# Editing a nanobody against a colicin immunity protein

The target was a colicin immunity protein: MNKMNNKMLLVIREILQSRSSNNLHLVKCLSEGSCTKNEYKELMNLVAIELCDKGFDDTSEPTSYGLELEKIIDQLNHLIWQ

The starting nanobody, numbered sequentially rather than by an antibody scheme, was: EVQLVESGGGLVQPGGSLRLSCAASGVTGGDYTFGWFRQAPGKGREFVATHSTLGTPGRTNYADSVKGRFTISRDNAGNSVYLQMNSLRAEDTAVYYCLFLGYDRGGSGGINFYWGQGTQVTVSS

Predicted structure:
């Protein structure tokens, strides 16, 4: 439950590829649960930008993609505070 | 809990400037992201800019359509966020919304987000 599942890792990889490709190396520490607190914060920021940009429909409701992004942010936040 | 009030909208000629404000109340410590969005009549809500305390220093991001013309900023206390809009164009006409994303301290909760009521910007030639 507290581990980043493969679906979440793939979403984060795609976000890194589109928004911050020089940070693709973070996928490894994320999959291992070994990122530093600052690295988790960097990932959380990028996912939050993706949520803002692409996670809402035209009525300001989260899409199914937006709901997935919210879950990813929840998990990253949990990892920051462990 | 967080409440947001936008202000600063109005009518302006093309090439003019406006400064939008979003006042947040109920903000506690921790990390957060402010965002500005806009919605033109008959269109979907469009991302404009974000400013986040996540990172060193705080991060900003802009939609391509506003880069170089709009600047997002916040006051030092983090209770207000601003959008400086320069070189305004007719296509910037929209209701502008402020968004606050708060990240629960201690990691037990999730993300919380709040929308403001919007402020109208009209750029009329």
């Amino acid at each position: 439950m507290n581990k980043m599942n493969n679906k979440m890792l793939l979403v984060i990889r795609e976000i890194l590829q589109s928004r911050s490709s020089n940070n693709l190396h973070l996928v490894k520490c994320l999959s291992e649960g070994s990122c530093t607190k600052n690295e988790y914060k960097e990932l959380m920021n990028l996912v939050a930008i993706e949520l803002c940009d692409k996670g809402f429909d035209d009525t300001s409701e989260p899409t199914s993609y937006g709901l997935e992004l919210e879950k990813i942010i929840d998990q990253l936040n949990h990892l920051i505070w462990q | 809990e967080v409440q947001l009030v936008e202000s600063g909208g109005g009518l302006v000629q093309p090439g003019g400037s406006l400064r939008l404000s979003c006042a947040a109340s109920g903000v506690t410590g921790g990390d957060y992201t402010f965002g500005w969005f806009r919605q033109a009549p008959g269109k979907g809500r469009e991302f404009v800019a974000t400013h986040s305390t996540l990172g060193t220093p705080g991060r900003t991001n802009y939609a391509d359509s506003v880069k170089g013309r709009f600047t997002i900023s916040r006051d030092n206390a983090g209770n207000s966020v601003y959008l400086q809009m320069n070189s305004l164009r007719a296509e910037d006409t929209a209701v502008y919304y402020c968004l606050f994303l708060g990240y629960d301290r201690g990691g037990s909760g999730g993300i919380n987000f709040y929308w403001g009521q919007g402020t109208q910007v009209t750029v009329s030639s």

All structures and effects on binding described here were computed predictions, not laboratory measurements.

## 1. S52A

The edit S52A was predicted to improve binding. In the binder's CDR2 loop, serine had hydrogen-bonded to target N45, whereas alanine packed against both N45 and I49. Removing the hydroxyl probably suited the nonpolar surface of I49. In the binder's framework, F37 also gained contact with target F56, although W115 lost it. The edit was carried forward.

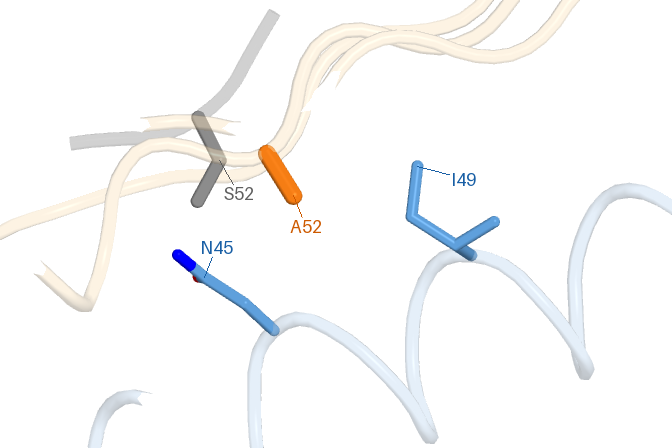
S52A beside target N45 and I49, with the old side chain in gray, the new one in orange and target residues in blue. Each close-up shows one of several predicted models, with close polar atoms joined by dashes; the text counts only contacts that most of the models share.

## 2. Y103L/R105Y/G109V

The CDR3 mutant Y103L/R105Y/G109V scored below the best design so far. Binder Y103 had spanned target M44 and I73, but the shorter leucine reached only M44. Tyrosine at 105 kept arginine's contact with target W81 and added a hydrogen bond to it, while V109 found no stable partner. Binder I111 also lost its backbone hydrogen bond to target D74. The losses along this target helix may have outweighed the gains, and the edits were dropped.

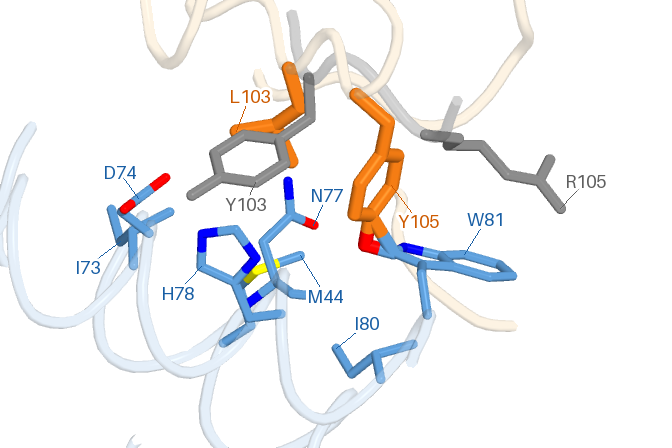
Y103L and R105Y with target residues including M44, I73, N77 and W81.

## 3. L54Q/L101Y

The predicted effect of L54Q/L101Y was strongly negative. Binder L54, in CDR2, had rested against target M44, and L101, in CDR3, had only grazed target C52. The mutant could not be placed reliably on the target, so its contacts offered no explanation. A polar glutamine may have been a poor partner for methionine, but its effect could not be separated from that of the bulkier tyrosine.

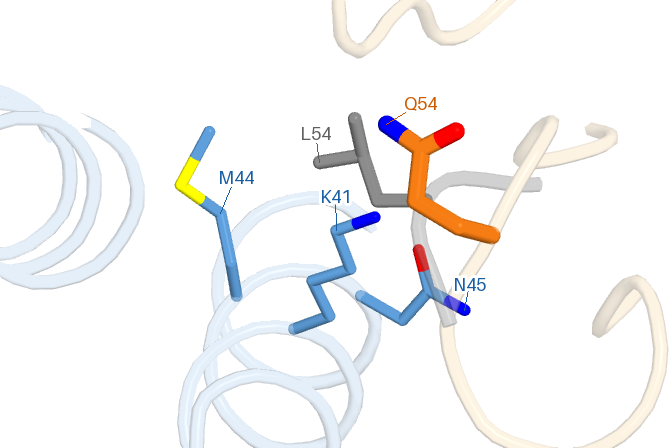
L54Q laid onto the earlier design's pose, near target K41, M44 and N45.

## 4. L99N/R105N

L99N/R105N was predicted to be severely damaging. At binder position 105, the long arginine had lain against target W81, and the short asparagine made no lasting contact. At the base of CDR3, N99 remained at the fringe of target C52, as leucine had, while binder F37 lost target F56. Reduced packing on these two aromatic target residues was a plausible cause.

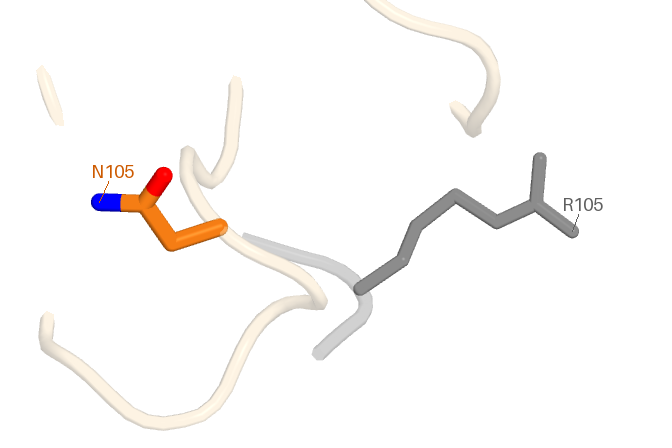
R105N with the old binder laid onto the new pose and no target residue close enough to draw.

## 5. A52L/I111P/F113S

This mutant, A52L/I111P/F113S, scored far below the best design so far, and no dependable binding arrangement emerged. Previously, binder I111 had packed against target E70 and I73 and bonded to D74 through its backbone, while binder F113 had covered target L51, F56 and E70. Proline lacks a backbone hydrogen-bond donor, serine offers little packing surface, and leucine might have crowded position 52. Any of these could have contributed.

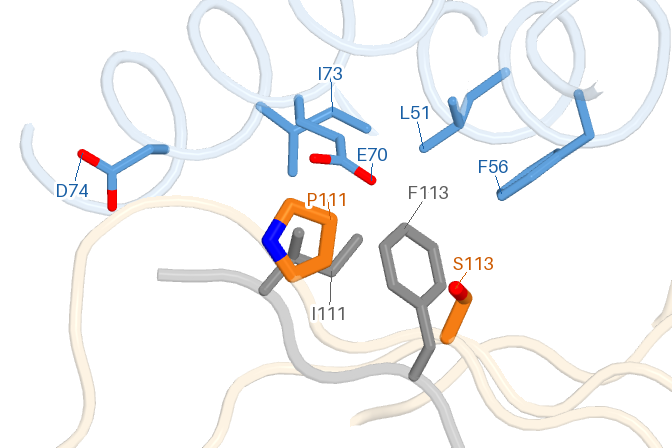
I111P and F113S with target L51, F56, E70, I73 and D74.

## 6. G107R/F113R

G107R/F113R was predicted to be advantageous. Arginine at binder position 113 gave up phenylalanine's contact with target L51, but it packed against F56 and P62 and formed a salt bridge with E70. Its hydrocarbon stem and charged tip appeared to suit a site where nonpolar and acidic residues meet. Position 107 had no stable contact before or after, making F113R the likelier contributor, although it was not tested alone. Both edits were kept.

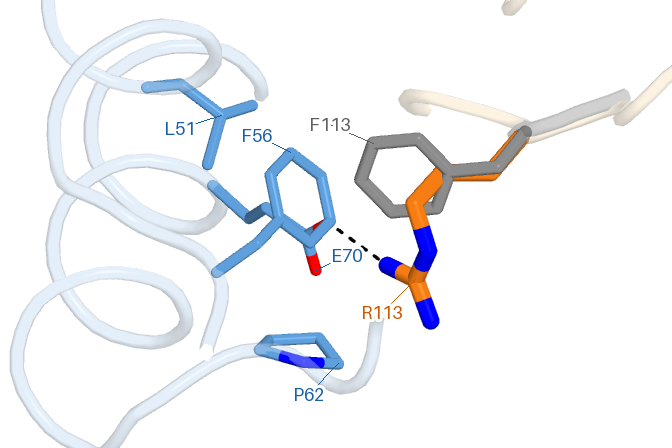
F113R among target L51, F56, P62 and E70.

## 7. T50Y/T53L/D104R

Together, T50Y/T53L/D104R were predicted to impair binding greatly. Binder T50, in CDR2, had touched both target I49 and C52, whereas tyrosine touched only I49. Binder T33, F37 and A52 also lost packing, suggesting that the large ring disturbed a closely fitted surface. L53 lost threonine's marginal contact with target N45, and R104 preserved the backbone hydrogen bond to target N77.

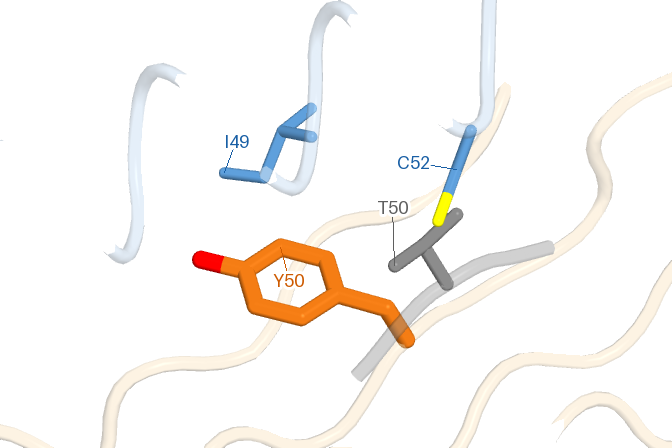
T50Y beside target I49 and C52.

## 8. A52G/R113I

A52G/R113I had a large negative predicted effect. Without alanine's methyl group, binder position 52 lost target I49 and scarcely reached N45. Isoleucine at 113 still lay against target F56 and E70, but it lost P62 and could not form the salt bridge. Framework contacts from binder F37, R45 and F47 disappeared as well. Each edit removed an apparently useful interaction, so neither could take the blame alone.

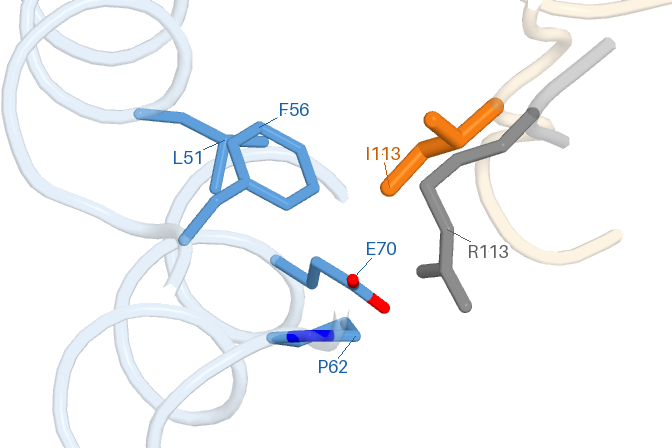
R113I with target L51, F56, P62 and E70.

## 9. T53S/R107G/G110K

T53S/R107G/G110K scored above the best design so far. Restoring glycine at binder position 107 replaced an unengaged arginine with a residue whose backbone hydrogen-bonded to target H78. K110 packed against target D74, which glycine had only brushed, and its positive charge may have suited that acidic neighbor even without a salt bridge. S53 remained peripheral. The individual contributions were unresolved, and all three edits were carried forward alongside S52A and F113R.

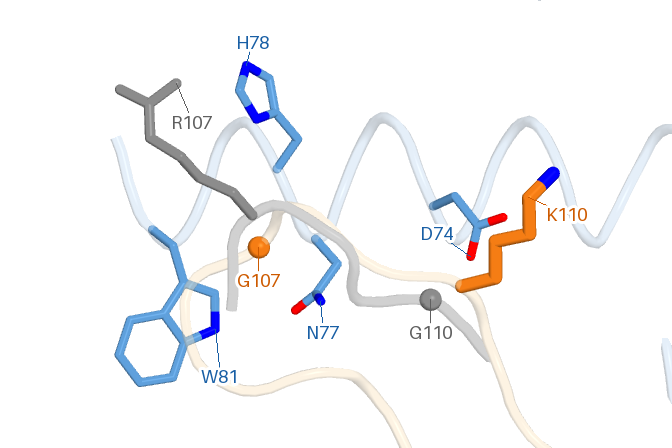
R107G and G110K near target D74, N77, H78 and W81, with the old binder laid onto the new pose.

## 10. D104S/R113I

D104S/R113I was predicted to be damaging. Serine retained the backbone hydrogen bond from binder position 104 to target N77. Isoleucine at 113 kept target F56 but lost both P62 and the salt bridge to E70. As in mutant 8, the contacts suggested that the reach and charge of arginine mattered, although R113I again came with a second edit.

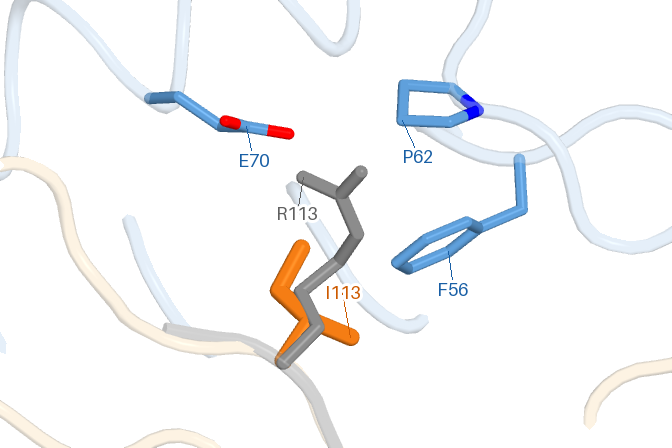
R113I beside target F56, P62 and E70.

## 11. P57S

The single edit P57S was predicted to be tolerated, with essentially no change. Neither proline nor serine at this CDR2 position made a persistent contact with the target, and the loop apparently did not depend on proline's rigidity. Since it offered no gain, the edit was not kept.

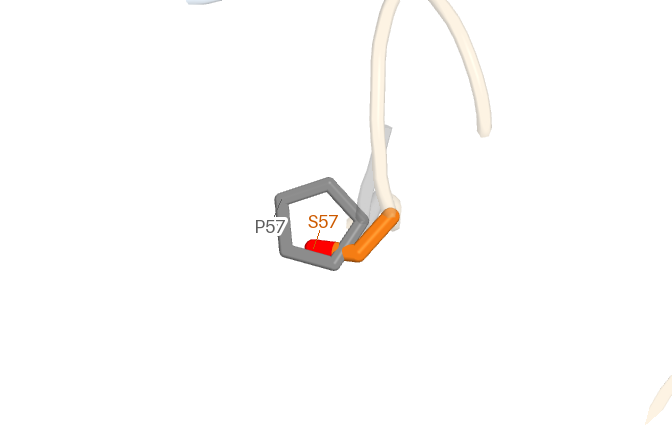
P57S, with no target residue near enough to be shown.

## 12. G58D/D104E/G106S

G58D/D104E/G106S scored about level with the best design so far. Binder positions 58 and 106 stayed at the edge of the interface, and E104 maintained the backbone bond to target N77. Binder D31 and R59 lost their salt bridges to target K41 and E42, while the CDR2 backbone gained hydrogen bonds to target N45. These changes may have offset one another. The edits were set aside.

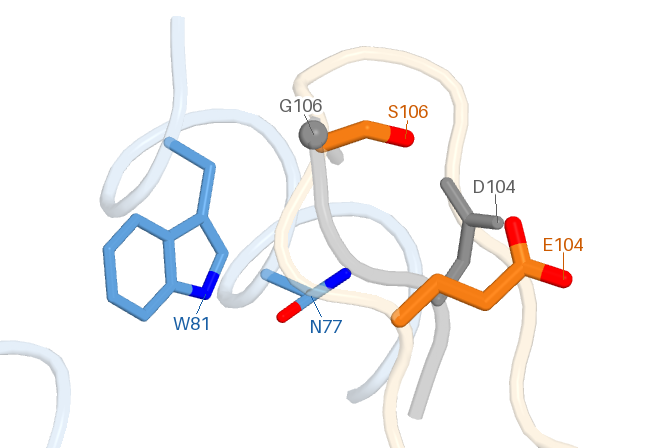
D104E and G106S near target N77 and W81.

## 13. D31E/G55L/D104G

The predicted effect of D31E/G55L/D104G was neutral. In CDR1, glutamate preserved aspartate's salt bridge with target K41. Binder L55 packed against target N38, K41 and E42, where glycine had hardly made contact, and G104 kept the backbone bond to target N77. However, binder G107 lost its bond to target H78. The added packing came with no net benefit, and the edits were not retained.

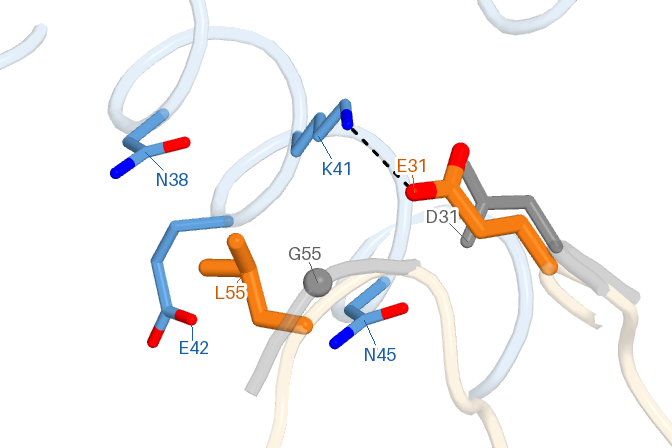
G55L and D31E with target N38, K41, E42 and N45.

## 14. L54N/L99A

L54N/L99A was predicted to impair binding sharply. Asparagine at binder position 54 still touched target K41 and M44, and it exchanged leucine's packing on N45 for an extra hydrogen bond. Alanine at 99 no longer reached target F56, and binder G107 and K110 lost their contacts too. The new polar bond apparently could not compensate for the removal of two leucines, though which mattered more was unclear.

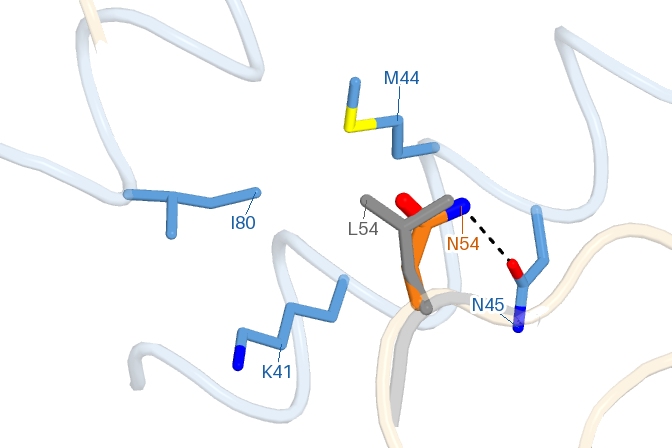
L54N among target K41, M44, N45 and I80.

## 15. S53D/L101Y/G107T

For S53D/L101Y/G107T, the predicted effect was negative. Unlike the barely engaged leucine, binder Y101 packed against target L51, E70 and I73 and hydrogen-bonded to E70. D53 stayed marginal, and T107 lost glycine's backbone bond to target H78. The salt bridges from binder D31 and R59 also disappeared. The local gain around the tyrosine may therefore have been outweighed by a poorer fit elsewhere.

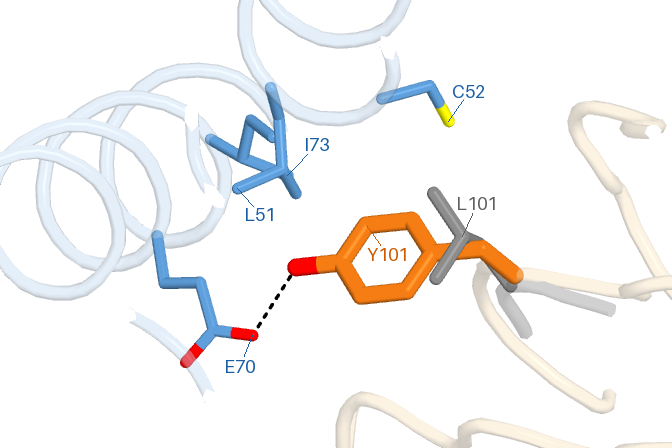
L101Y with target L51, C52, E70 and I73.

## 16. D104P/K110H

D104P/K110H was predicted to be tolerated, but without benefit. Even proline preserved the backbone bond from binder position 104 to target N77, suggesting that the bond used the binder's carbonyl oxygen. Histidine at 110 packed against and hydrogen-bonded to target E70 and D74, where lysine had touched only D74. Binder G107 lost its bond to target H78, perhaps cancelling that gain. Neither edit was kept.

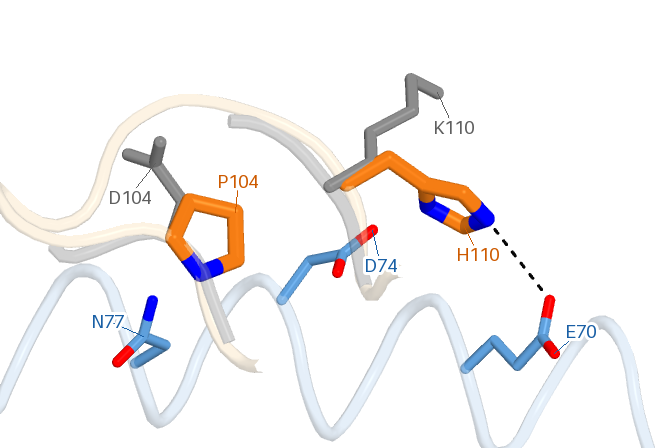
K110H and D104P beside target E70, D74 and N77.

## 17. A52E/L54F

The CDR2 mutant A52E/L54F scored far below the best design so far. Binder E52 retained alanine's contacts with target N45 and I49, but it placed a charge beside the nonpolar isoleucine. F54 kept target K41 and N45 but lost M44, and binder T33 and T50 lost packing on target A48 and I49. The larger side chains probably fitted poorly against this helix.

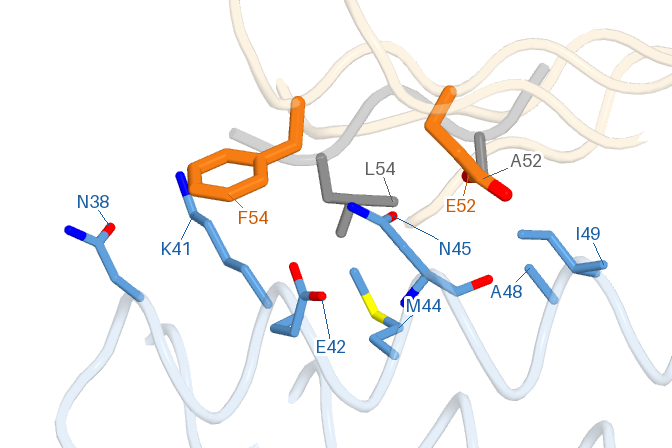
L54F and A52E with target residues including K41, M44, N45 and I49.

## 18. A52S/R105S/R113G

A52S/R105S/R113G was predicted to be highly damaging. Serine at binder position 52 reversed the edit of mutant 1 and lost target I49. Glycine at 113 gave up the packing on target F56 and P62 along with the salt bridge to E70. Because S105 still touched target W81, the losses at 52 and 113 were the more evident explanations.

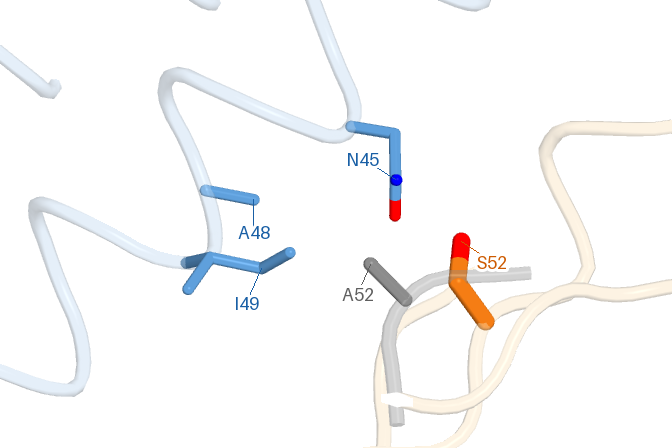
A52S near target N45, A48 and I49.

## 19. T50L/D104N/G109S

The predicted effect of T50L/D104N/G109S was strongly negative. All three binder positions kept their target partners, including I49 and C52 for L50, so their own contacts did not explain the result. Elsewhere, binder T33, A52 and N61 lost interactions with target A48, I49 and D53, respectively. As with tyrosine in mutant 7, a larger residue at 50 may have held its neighbors away from the helix.

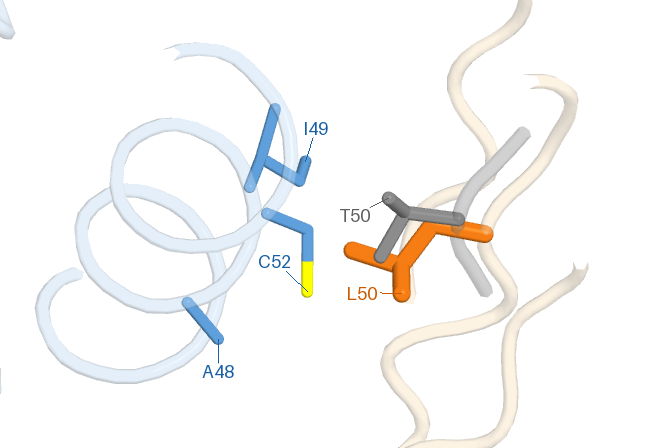
T50L beside target A48, I49 and C52.

## The final design and what the target wants

The best design overall was mutant 9: EVQLVESGGGLVQPGGSLRLSCAASGVTGGDYTFGWFRQAPGKGREFVATHASLGTPGRTNYADSVKGRFTISRDNAGNSVYLQMNSLRAEDTAVYYCLFLGYDRGGSGKINRYWGQGTQVTVSS

It differed from the start by S52A/T53S/G110K/F113R and scored far above it, with a confidently predicted interface.

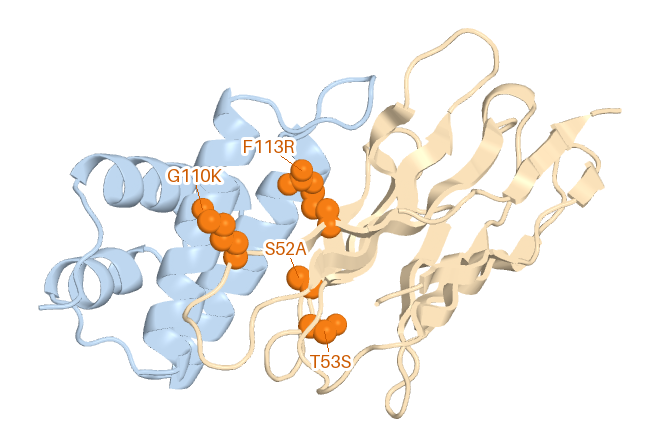
The final complex, with the target in pale blue, the binder in pale orange and side chains that differ from the start as orange spheres.

The predictions favored a close fit against the target helix running from K41 to D53. At binder position 52, alanine was preferable to serine, the only improvement traced to a single edit. Mutants carrying glycine, leucine or glutamate there all fared much worse. The compact T50 and the nonpolar L54 also appeared important, although their replacements always came with other edits. Framework residues F37 and F47 supplied aromatic packing on target C52, and binder L99 lay against target F56.

Along the target helix from E70 to W81, the predictions favored side chains that combined packing with polar complementarity. Binder R113 linked target F56 and P62 with the acidic E70, and either lysine or histidine at 110 suited target D74. The best design also retained Y103 and I111 against target I73, R105 against target W81, and a glycine at 107 whose backbone reached target H78.

Binder position 57 accepted serine, and position 104 accepted glutamate, glycine or proline, probably because it bound through its backbone. The changes to avoid, as far as the combined edits showed, were added bulk at 50 or 52, polar or aromatic replacements at 54, small or polar residues at 99, and loss of the arginine at 113. Overall, the predictions favored preserving the fit along both target helices over adding contacts at any one position.